# Antibody variants against the ribonuclease P protein component

An arginine stands on a helix at our site, offering both a positive charge and a long aliphatic stem, near a loop containing glycine and leucine. Our target is the protein component of ribonuclease P from Planctomycetota.

Target sequence: MSHTFPKSHHLLSSEQFDRVFAARKSRGDNRLVVYTLPNGLGHPRLGLVVSRKVGNAVVRNRWKRLLREAFRLNQHDLPAADIICLPRPKHTPTLESLSESLQALTRRKR

Our starting antibody Fv: VH: QVQLVQSGAEVKKPGASVKVSCKAFGYTFTDNAIHWVRQAPGQGLEWVGWINLGGRRTNYAQKFQGRVTMTRDTSISTAYMELSRLRSDDTAVYYCARNDGPNPLKIIWGQGTMVTVSS VL: DIQMTQSPSSVSASVGDRVTIACRASESISYLLNWYQQRPGKAPQLLIYAADKLESGVPSRFSGSGSGTDFTLTINSLQPEDFATYYCQQLGSDSWTFGGGTKLEIK

Here is the predicted structure of the unmutated complex.
């Protein structure tokens, strides 16, 4: 399976983000809040919103890098939805922990 | 305008397979999915699954898992649905459908393909 | 799977009547619901998308309302051409489900 993260798998415009937020379909755990919107594309797309409350630029960039990597490695198991991840403050992320959160918070029963 | 044009009616015997095609005209994104929906005579609409045209991902309704295969040929802008081990209760009109692209809730439908399974 | 319960299954009404059709989702689907009209022998035609938005070319006597789990299609001043079957569709997941349909008979 390909683990690439092409530009077409990113949420890029404010309009794309606004549609996802307007659906108000969210789930959270102690690491992330995740919003989802079915997209009709047959694959997931990722958007990130990392607040300054999460930490300084180094901390925020680590969150972004780890979330992108977790998405890239797990995307074939994620639903065909636009997915926005918002890190919660006061946690130190790892690739494994974020992969668990991403899958659990987006997973639906068949 | 995007149009979806499906292959013609099919008559099959129980136990056979059928392969229905759905050709996109006008404007086609390979980064989209084609959904398949069927409707038995006098019955409601039943989702069969989707195939992503670019990534070859599929998602099948549990009822059809193991009997349905969805494929595509991007060179001729065509998606296919193959249903195997046909039974008389597979008699239905089979539709392909897709989103409008810019708005994922606006759905465009093909004209339907009648598949009749009889002995 | 998200279950869609549509009611009534059939209705008889006169030209000029107001008809209301309901759909209930087994879990919240926000605004992610479409309404279709299907005439005999034809593919479903989109009437309403995103719960309350009228598709282009659809007469204004059709309207939709609701969010979350409860949704309504309303036809004001029923016309003879409105004889058809109506379906709701949830798009709250990447696996579609439809309501059972409402057959509208005009008398």
């Amino acid at each position: 399976m390909s683990h690439t993260f092409p530009k077409s798998h990113h949420l890029l415009s404010s309009e794309q983000f606004d549609r996802v937020f307007a659906a108000r379909k969210s789930r959270g755990d102690n690491r992330l809040v995740v919003y989802t919107l079915p997209n009709g594309l047959g694959h997931p797309r990722l958007g990130l919103v990392v607040s300054r409350k999460v930490g300084n630029a180094v901390v925020r960039n680590r969150w972004k890098r780890l979330l992108r990597e977790a998405f890239r490695l797990n995307q074939h198991d994620l639903p065909a939805a636009d997915i926005i991840c918002l890190p919660r403050p006061k946690h130190t992320p790892t690739l494994e922990s974020l992969s668990e959160s991403l899958q659990a918070l987006t997973r639906r029963k068949r | 305008q995007v149009q979806l044009v499906q292959s013609g009616a099919e008559v099959k015997k129980p136990g056979a397979s059928v392969k229905v095609s759905c050709k996109a005209f006008g404007y086609t994104f390979t980064d989209n999915a084609i959904h398949w929906v069927r409707q038995a005579p006098g019955q409601g609409l039943e989702w069969v699954g989707w195939i992503n045209l670019g990534g070859r991902r599929t998602n099948y309704a549990q009822k059809f898992q193991g009997r349905v295969t969805m494929t595509r040929d991007t060179s001729i802008s065509t998606a296919y649905m193959e249903l195997s081990r046909l039974r008389s209760d597979d008699t239905a009109v089979y539709y392909c459908a897709r989103n409008d692209g810019p708005n994922p809730l606006k759905i465009i439908w093909g004209q339907g393909t009648m598949v009749t399974v009889s002995s | 799977d998200i279950q869609m319960t549509q009611s009534p299954s059939s209705v008889s009404a006169s030209v000029g009547d107001r008809v209301t059709i309901a759909c209930r989702a087994s879990e919240s689907i926000s605004y992610l619901l479409n309404w279709y009209q299907q005439r005999p022998g034809k593919a479903p035609q989109l009437l309403i998308y995103a719960a309350d938005k009228l598709e282009s070319g659809v007469p204004s006597r059709f309207s939709g309302s609701g969010s979350g789990t409860d949704f309504t299609l309303t036809i004001n001043s029923l016309q003879p051409e409105d004889f058809a079957t109506y379906y709701c569709q949830q798009l709250g997941s990447d696996s579609w489900t439809f309501g059972g349909g409402t057959k509208l008979e005009i008398k």

Every effect on binding described here is computed rather than measured, as is every structure. Numbering runs sequentially along each chain. Binder residues are marked VH or VL, and all others, including that arginine, Arg19, belong to the target.

1. We begin with VH Asn99→Pro + VL Tyr31→Phe, and predicted affinity rises over the start. VH Asn99, in CDR-H3, hydrogen-bonds to the backbone of Asn39 and Gly40, whereas proline rests against Gly40 and Leu41. In CDR-L1, phenylalanine gives up tyrosine's bond to the Arg19 backbone, keeps Ala22 and Ala23, and adds Leu37. Nonpolar contact may suit both spots, though we cannot separate the replacements. This becomes the current lead.

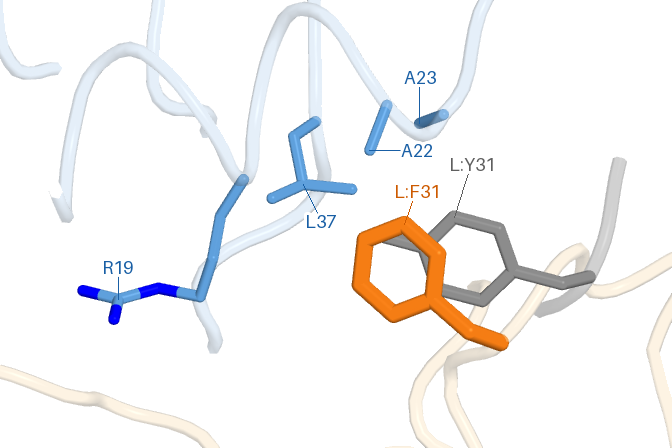
VL Tyr31→Phe beside Arg19, Ala22, Ala23 and Leu37, with the old side chain gray, the new one orange and the target blue. Here and below, any dashes link polar atoms that lie close in one sampled model; the text counts only contacts that most of the models share.

2. With VH Arg57→Gln + VL Ser93→Ile, the antibody is predicted to bind far more weakly than the current lead. The original residues, in CDR-H2 and CDR-L3, only graze the target, and the variant cannot be placed reliably, so contacts leave this unexplained.

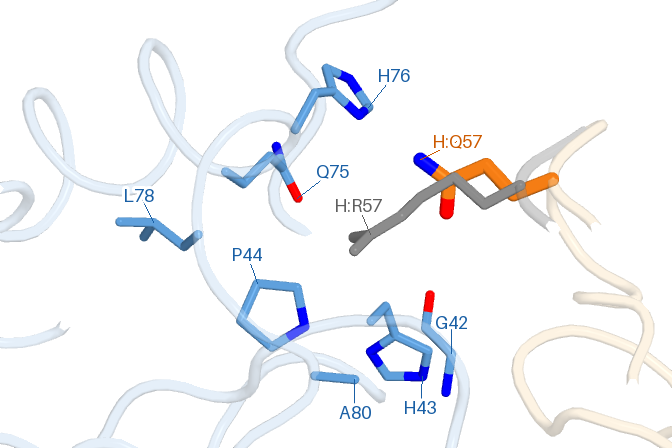
VH Arg57→Gln near Gly42, His43, Gln75 and Leu78.

3. Next comes VH Gly101→Asp + VH Asn103→Trp + VL Phe31→Trp, and predicted affinity falls. VL Trp31 adds contact with Arg19, but VH position 103 loses it, and VH Asp101 drops glycine's backbone bond to Arg45. Neighboring contacts also vanish, suggesting a disturbed CDR-H3.

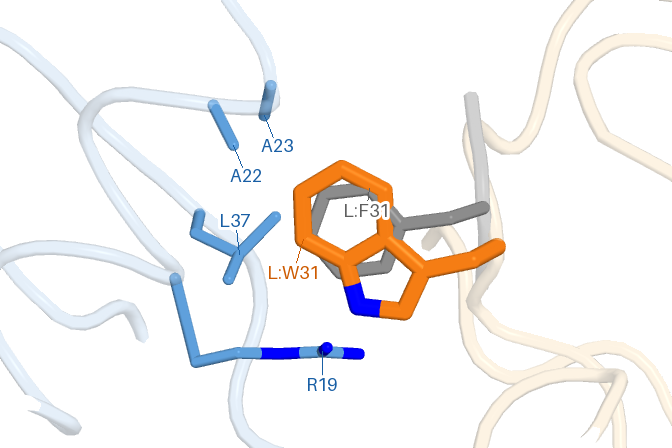
VL Phe31→Trp with Arg19, Ala22, Ala23 and Leu37.

4. For VH Pro99→Glu + VL Ser30→Val, predicted affinity falls steeply. The serine only brushes Ala22 and Ala23, while the proline lies against Gly40 and Leu41. A charge there may be costly, but we have no dependable structure to check.

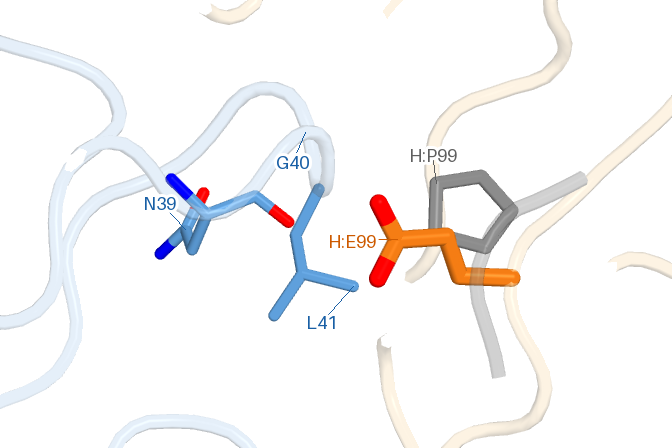
VH Pro99→Glu beside Asn39, Gly40 and Leu41.

5. VH Gly101→Leu + VH Pro102→Glu is predicted to bind far more tightly. Leucine adds hydrophobic contact with Leu41 and keeps the backbone bond to Arg45. Glutamate hydrogen-bonds to Ser13 and Gln16, despite the like charge of nearby Glu15. Either could contribute, and both enter the current lead.

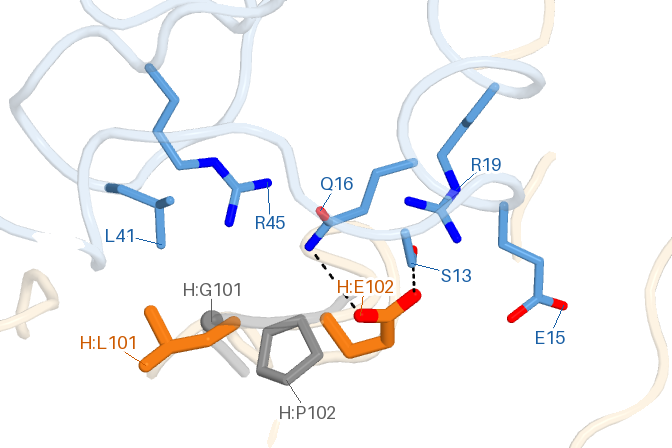
VH Gly101→Leu + VH Pro102→Glu among Ser13, Glu15, Gln16, Leu41 and Arg45.

6. Now take VH Asp31→Thr + VH Arg57→Ala + VH Asn103→Tyr: predicted affinity falls sharply. In the current lead, these residues respectively bond to Ser8, bond to the Gly42 backbone and lean on Arg19. Losing those contacts could matter, but the variant's placement is uncertain.

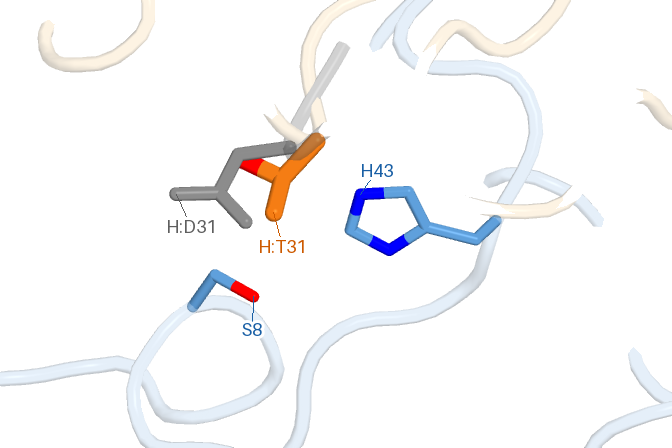
VH Asp31→Thr near Ser8 and His43.

7. This round brings VH Asn32→Tyr + VH Asn103→Glu + VL Ser93→Leu, which is predicted to bind much more weakly. VH Glu103 gains a salt bridge to Arg19, VL Leu93 settles against Pro38 and Pro79, and VH position 32 still only skims Leu41. However, VH Pro99 loses Leu41, and VH Glu102 loses its bonds to Ser13 and Gln16. Local gains apparently come at the expense of the wider fit.

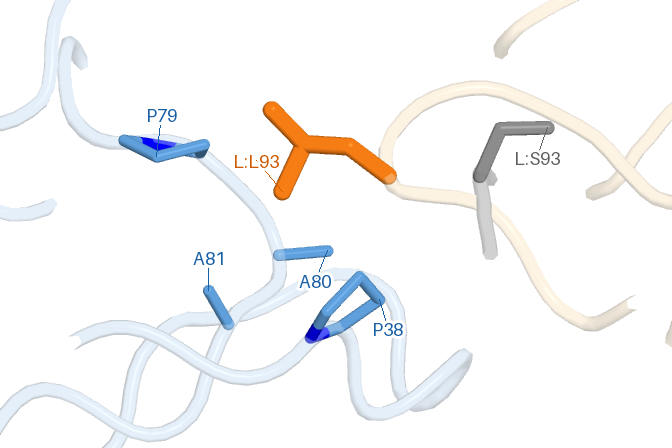
VL Ser93→Leu with Pro38, Pro79, Ala80 and Ala81.

8. With VH Pro104→Tyr + VL Ser30→Phe + VL Leu91→Phe, predicted affinity falls a long way. The tyrosine adds a hydrogen bond to Asp82 and VL Phe30 meets Ala23 and Lys25, while VL position 91 stays marginal. Yet VH Pro99 loses Gly40, VH Leu101 loses Leu41, and VH Asp31 no longer rests on Ser8. The added rings may shift the antibody off its seat.

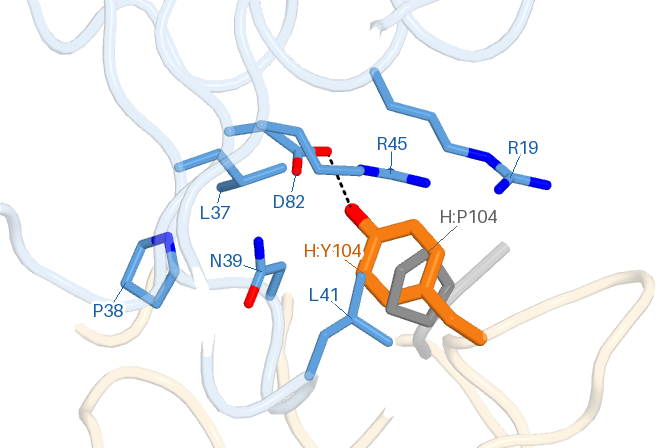
VH Pro104→Tyr near Arg19, Asn39, Leu41 and Asp82.

9. We turn to VH Leu105→Asp + VL Ser30→Thr + VL Gly92→Trp, and predicted affinity rises. The old residues hardly reach the target. Now aspartate forms a salt bridge with Arg19, threonine touches Lys25, and tryptophan lies against Lys25 and Pro38. Charge pairing and added packing are both plausible causes, and all three replacements join the current lead.

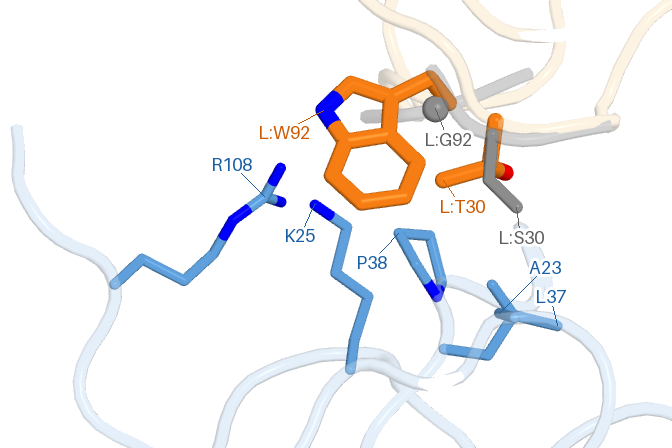
VL Ser30→Thr + VL Gly92→Trp with Ala23, Lys25, Leu37, Pro38 and Arg108.

10. VH Asp100→Leu + VH Glu102→Thr leaves predicted affinity about level. VH position 100 scarcely meets Leu41 either way. Threonine trades the Ser13 bond and Gln16 packing for a backbone bond to Gln16, and removes the like charge near Glu15. These effects may cancel, and we keep the current lead.

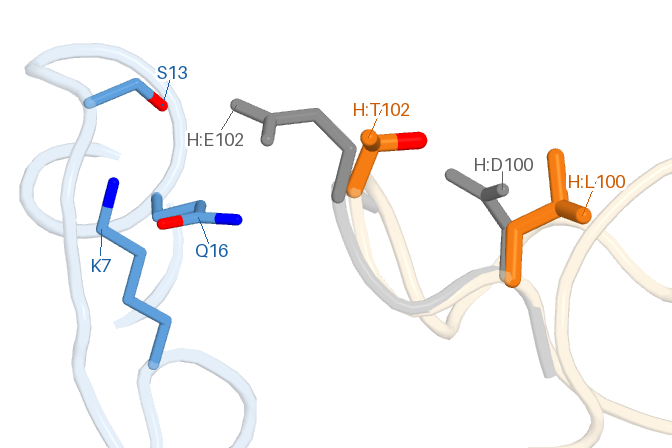
VH Asp100→Leu + VH Glu102→Thr with Lys7, Ser13 and Gln16.

11. The pair VH Ala33→His + VH Pro99→Leu is predicted to bind far more weakly. The alanine, in CDR-H1, sits close enough to Leu41 for their backbones to hydrogen-bond, and the proline touches the same loop. Larger side chains probably crowd this spot, though no trustworthy arrangement emerges for the variant.

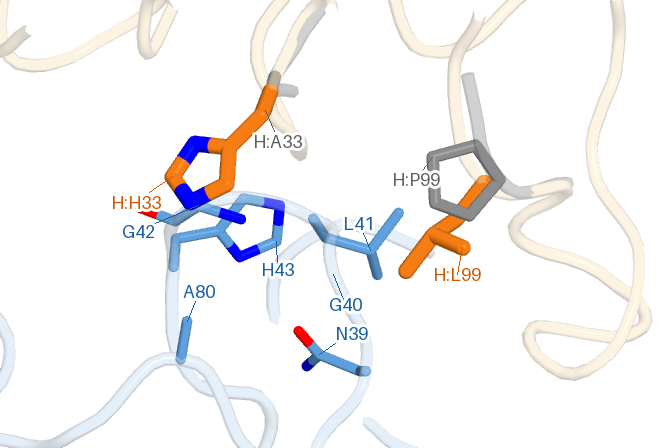
VH Ala33→His + VH Pro99→Leu, overlaid on the earlier design's pose, near Asn39, Gly40, Leu41 and Gly42.

12. On making VH Glu102→Tyr + VL Thr30→Met, we see predicted affinity fall. Tyrosine offers just a backbone bond to Gln16 in place of glutamate's contacts, and methionine loses Lys25. Threonine at VH 102 makes the same trade in round 10 without a net penalty, so the methionine, or tyrosine's bulk, may be responsible.

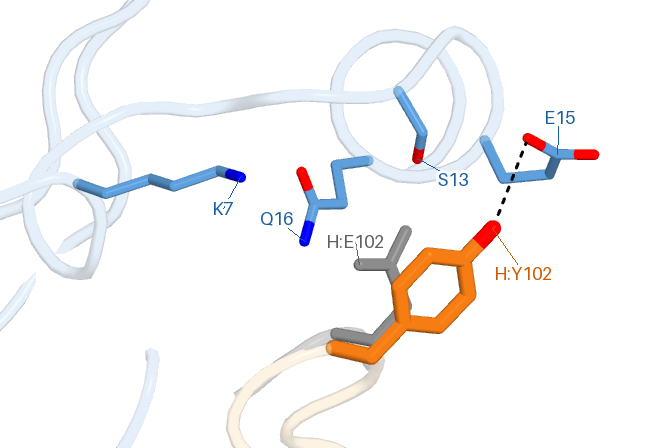
VH Glu102→Tyr beside Lys7, Ser13, Glu15 and Gln16.

13. VH Glu102→Pro + VL Trp92→Gly restores two starting residues, and predicted affinity is essentially unchanged. The Ser13 bond and tryptophan's packing disappear, as do the backbone bonds of VH Leu101, while VL Thr30 gains Ala23. This hints that VH Leu101 and VH Asp105 matter more to the earlier gains, although neither is tested alone. The current lead stands.

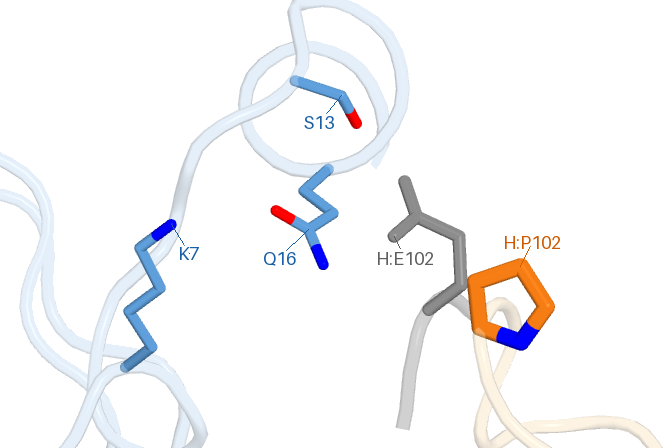
VH Glu102→Pro near Lys7, Ser13 and Gln16.

14. With VH Leu101→Pro + VL Leu32→Trp, the antibody is predicted to bind much more weakly. The VH leucine touches Leu41 and bonds through its backbone to Gln16 and Arg45, while the VL leucine fits against Leu37 and Pro38. Proline may distort CDR-H3 and tryptophan may be too large, but the modelled complex is too uncertain to tell.

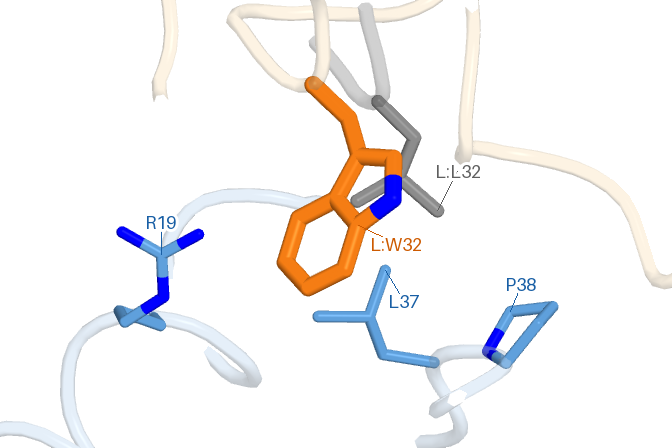
VL Leu32→Trp with Arg19, Leu37 and Pro38.

15. For VH Asp105→Trp + VL Asp94→Gln, predicted affinity falls heavily. Tryptophan lies against Arg19 and Leu37 and bonds to the Pro38 backbone, but the salt bridge goes, along with neighboring CDR-H3 contacts to Gln16 and Arg19. Since VL position 94 stays peripheral, losing the charge pair is the likelier cause.

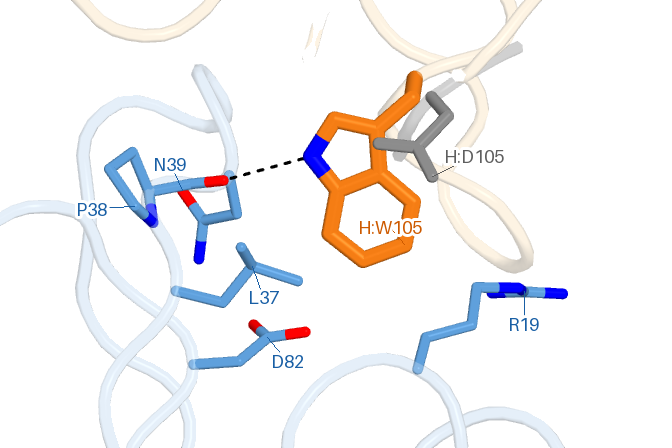
VH Asp105→Trp among Arg19, Leu37, Pro38, Asn39 and Asp82.

16. VH Asp31→Ser + VH Asn52→Leu is predicted to bind more weakly. Serine gains a backbone bond to His43, which aspartate only brushes. Leucine exchanges asparagine's bond to the Gly42 backbone for packing, and VH Trp50 loses its contact there. That stretch of backbone may prefer a polar partner.

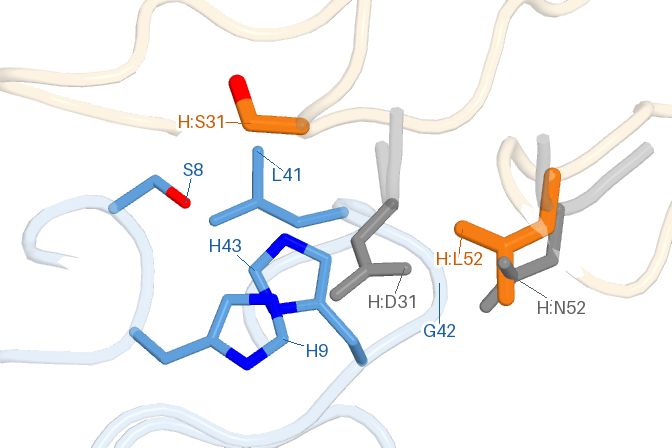
VH Asp31→Ser + VH Asn52→Leu near Ser8, His9, Leu41, Gly42 and His43.

The best-ranked design is the lead from round 9, predicted to bind far more tightly than the start, with a confidently modelled interface. It carries VH Asn99→Pro + VH Gly101→Leu + VH Pro102→Glu + VH Leu105→Asp + VL Ser30→Thr + VL Tyr31→Phe + VL Gly92→Trp.

Its sequence: VH: QVQLVQSGAEVKKPGASVKVSCKAFGYTFTDNAIHWVRQAPGQGLEWVGWINLGGRRTNYAQKFQGRVTMTRDTSISTAYMELSRLRSDDTAVYYCARPDLENPDKIIWGQGTMVTVSS VL: DIQMTQSPSSVSASVGDRVTIACRASESITFLLNWYQQRPGKAPQLLIYAADKLESGVPSRFSGSGSGTDFTLTINSLQPEDFATYYCQQLWSDSWTFGGGTKLEIK

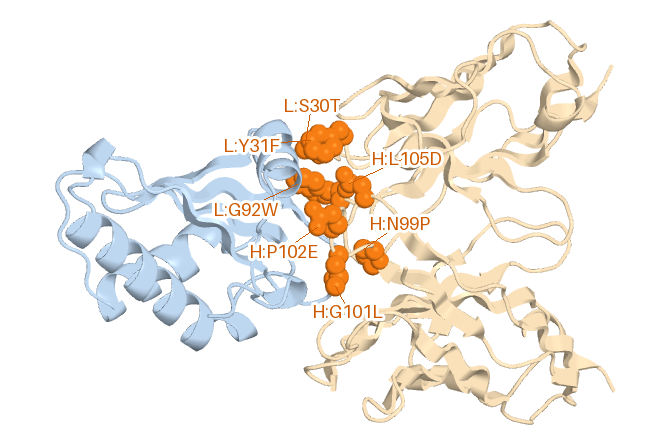
The final complex, with the target pale blue, the binder pale orange and side chains that differ from the start as orange spheres.

So what does this target want? Because the replacements come in groups, our reading of each position is an inference. Around Gly40, Leu41 and Gly42, the predictions favor compact VH Ala33 and VH Pro99, hydrophobic VH Leu101, and polar partners for the target backbone in VH His35 and VH Asn52. At Arg19 they favor an acid at VH 105. For the patch formed by Ala22, Ala23, Leu37 and Pro38, they favor the moderately sized hydrophobes VL Phe31 and VL Leu32, with small VL Thr30 beside Lys25. VH 102 and VL 92 appear more forgiving.

The predictions disfavor combinations that put charge or bulk at VH 99, enlarge VH 33 or VL 32, replace VH Arg57, or bring large aromatics into VH 102 through 105. They also warn against gaining a new contact at the cost of the close fit on Gly40 and Leu41.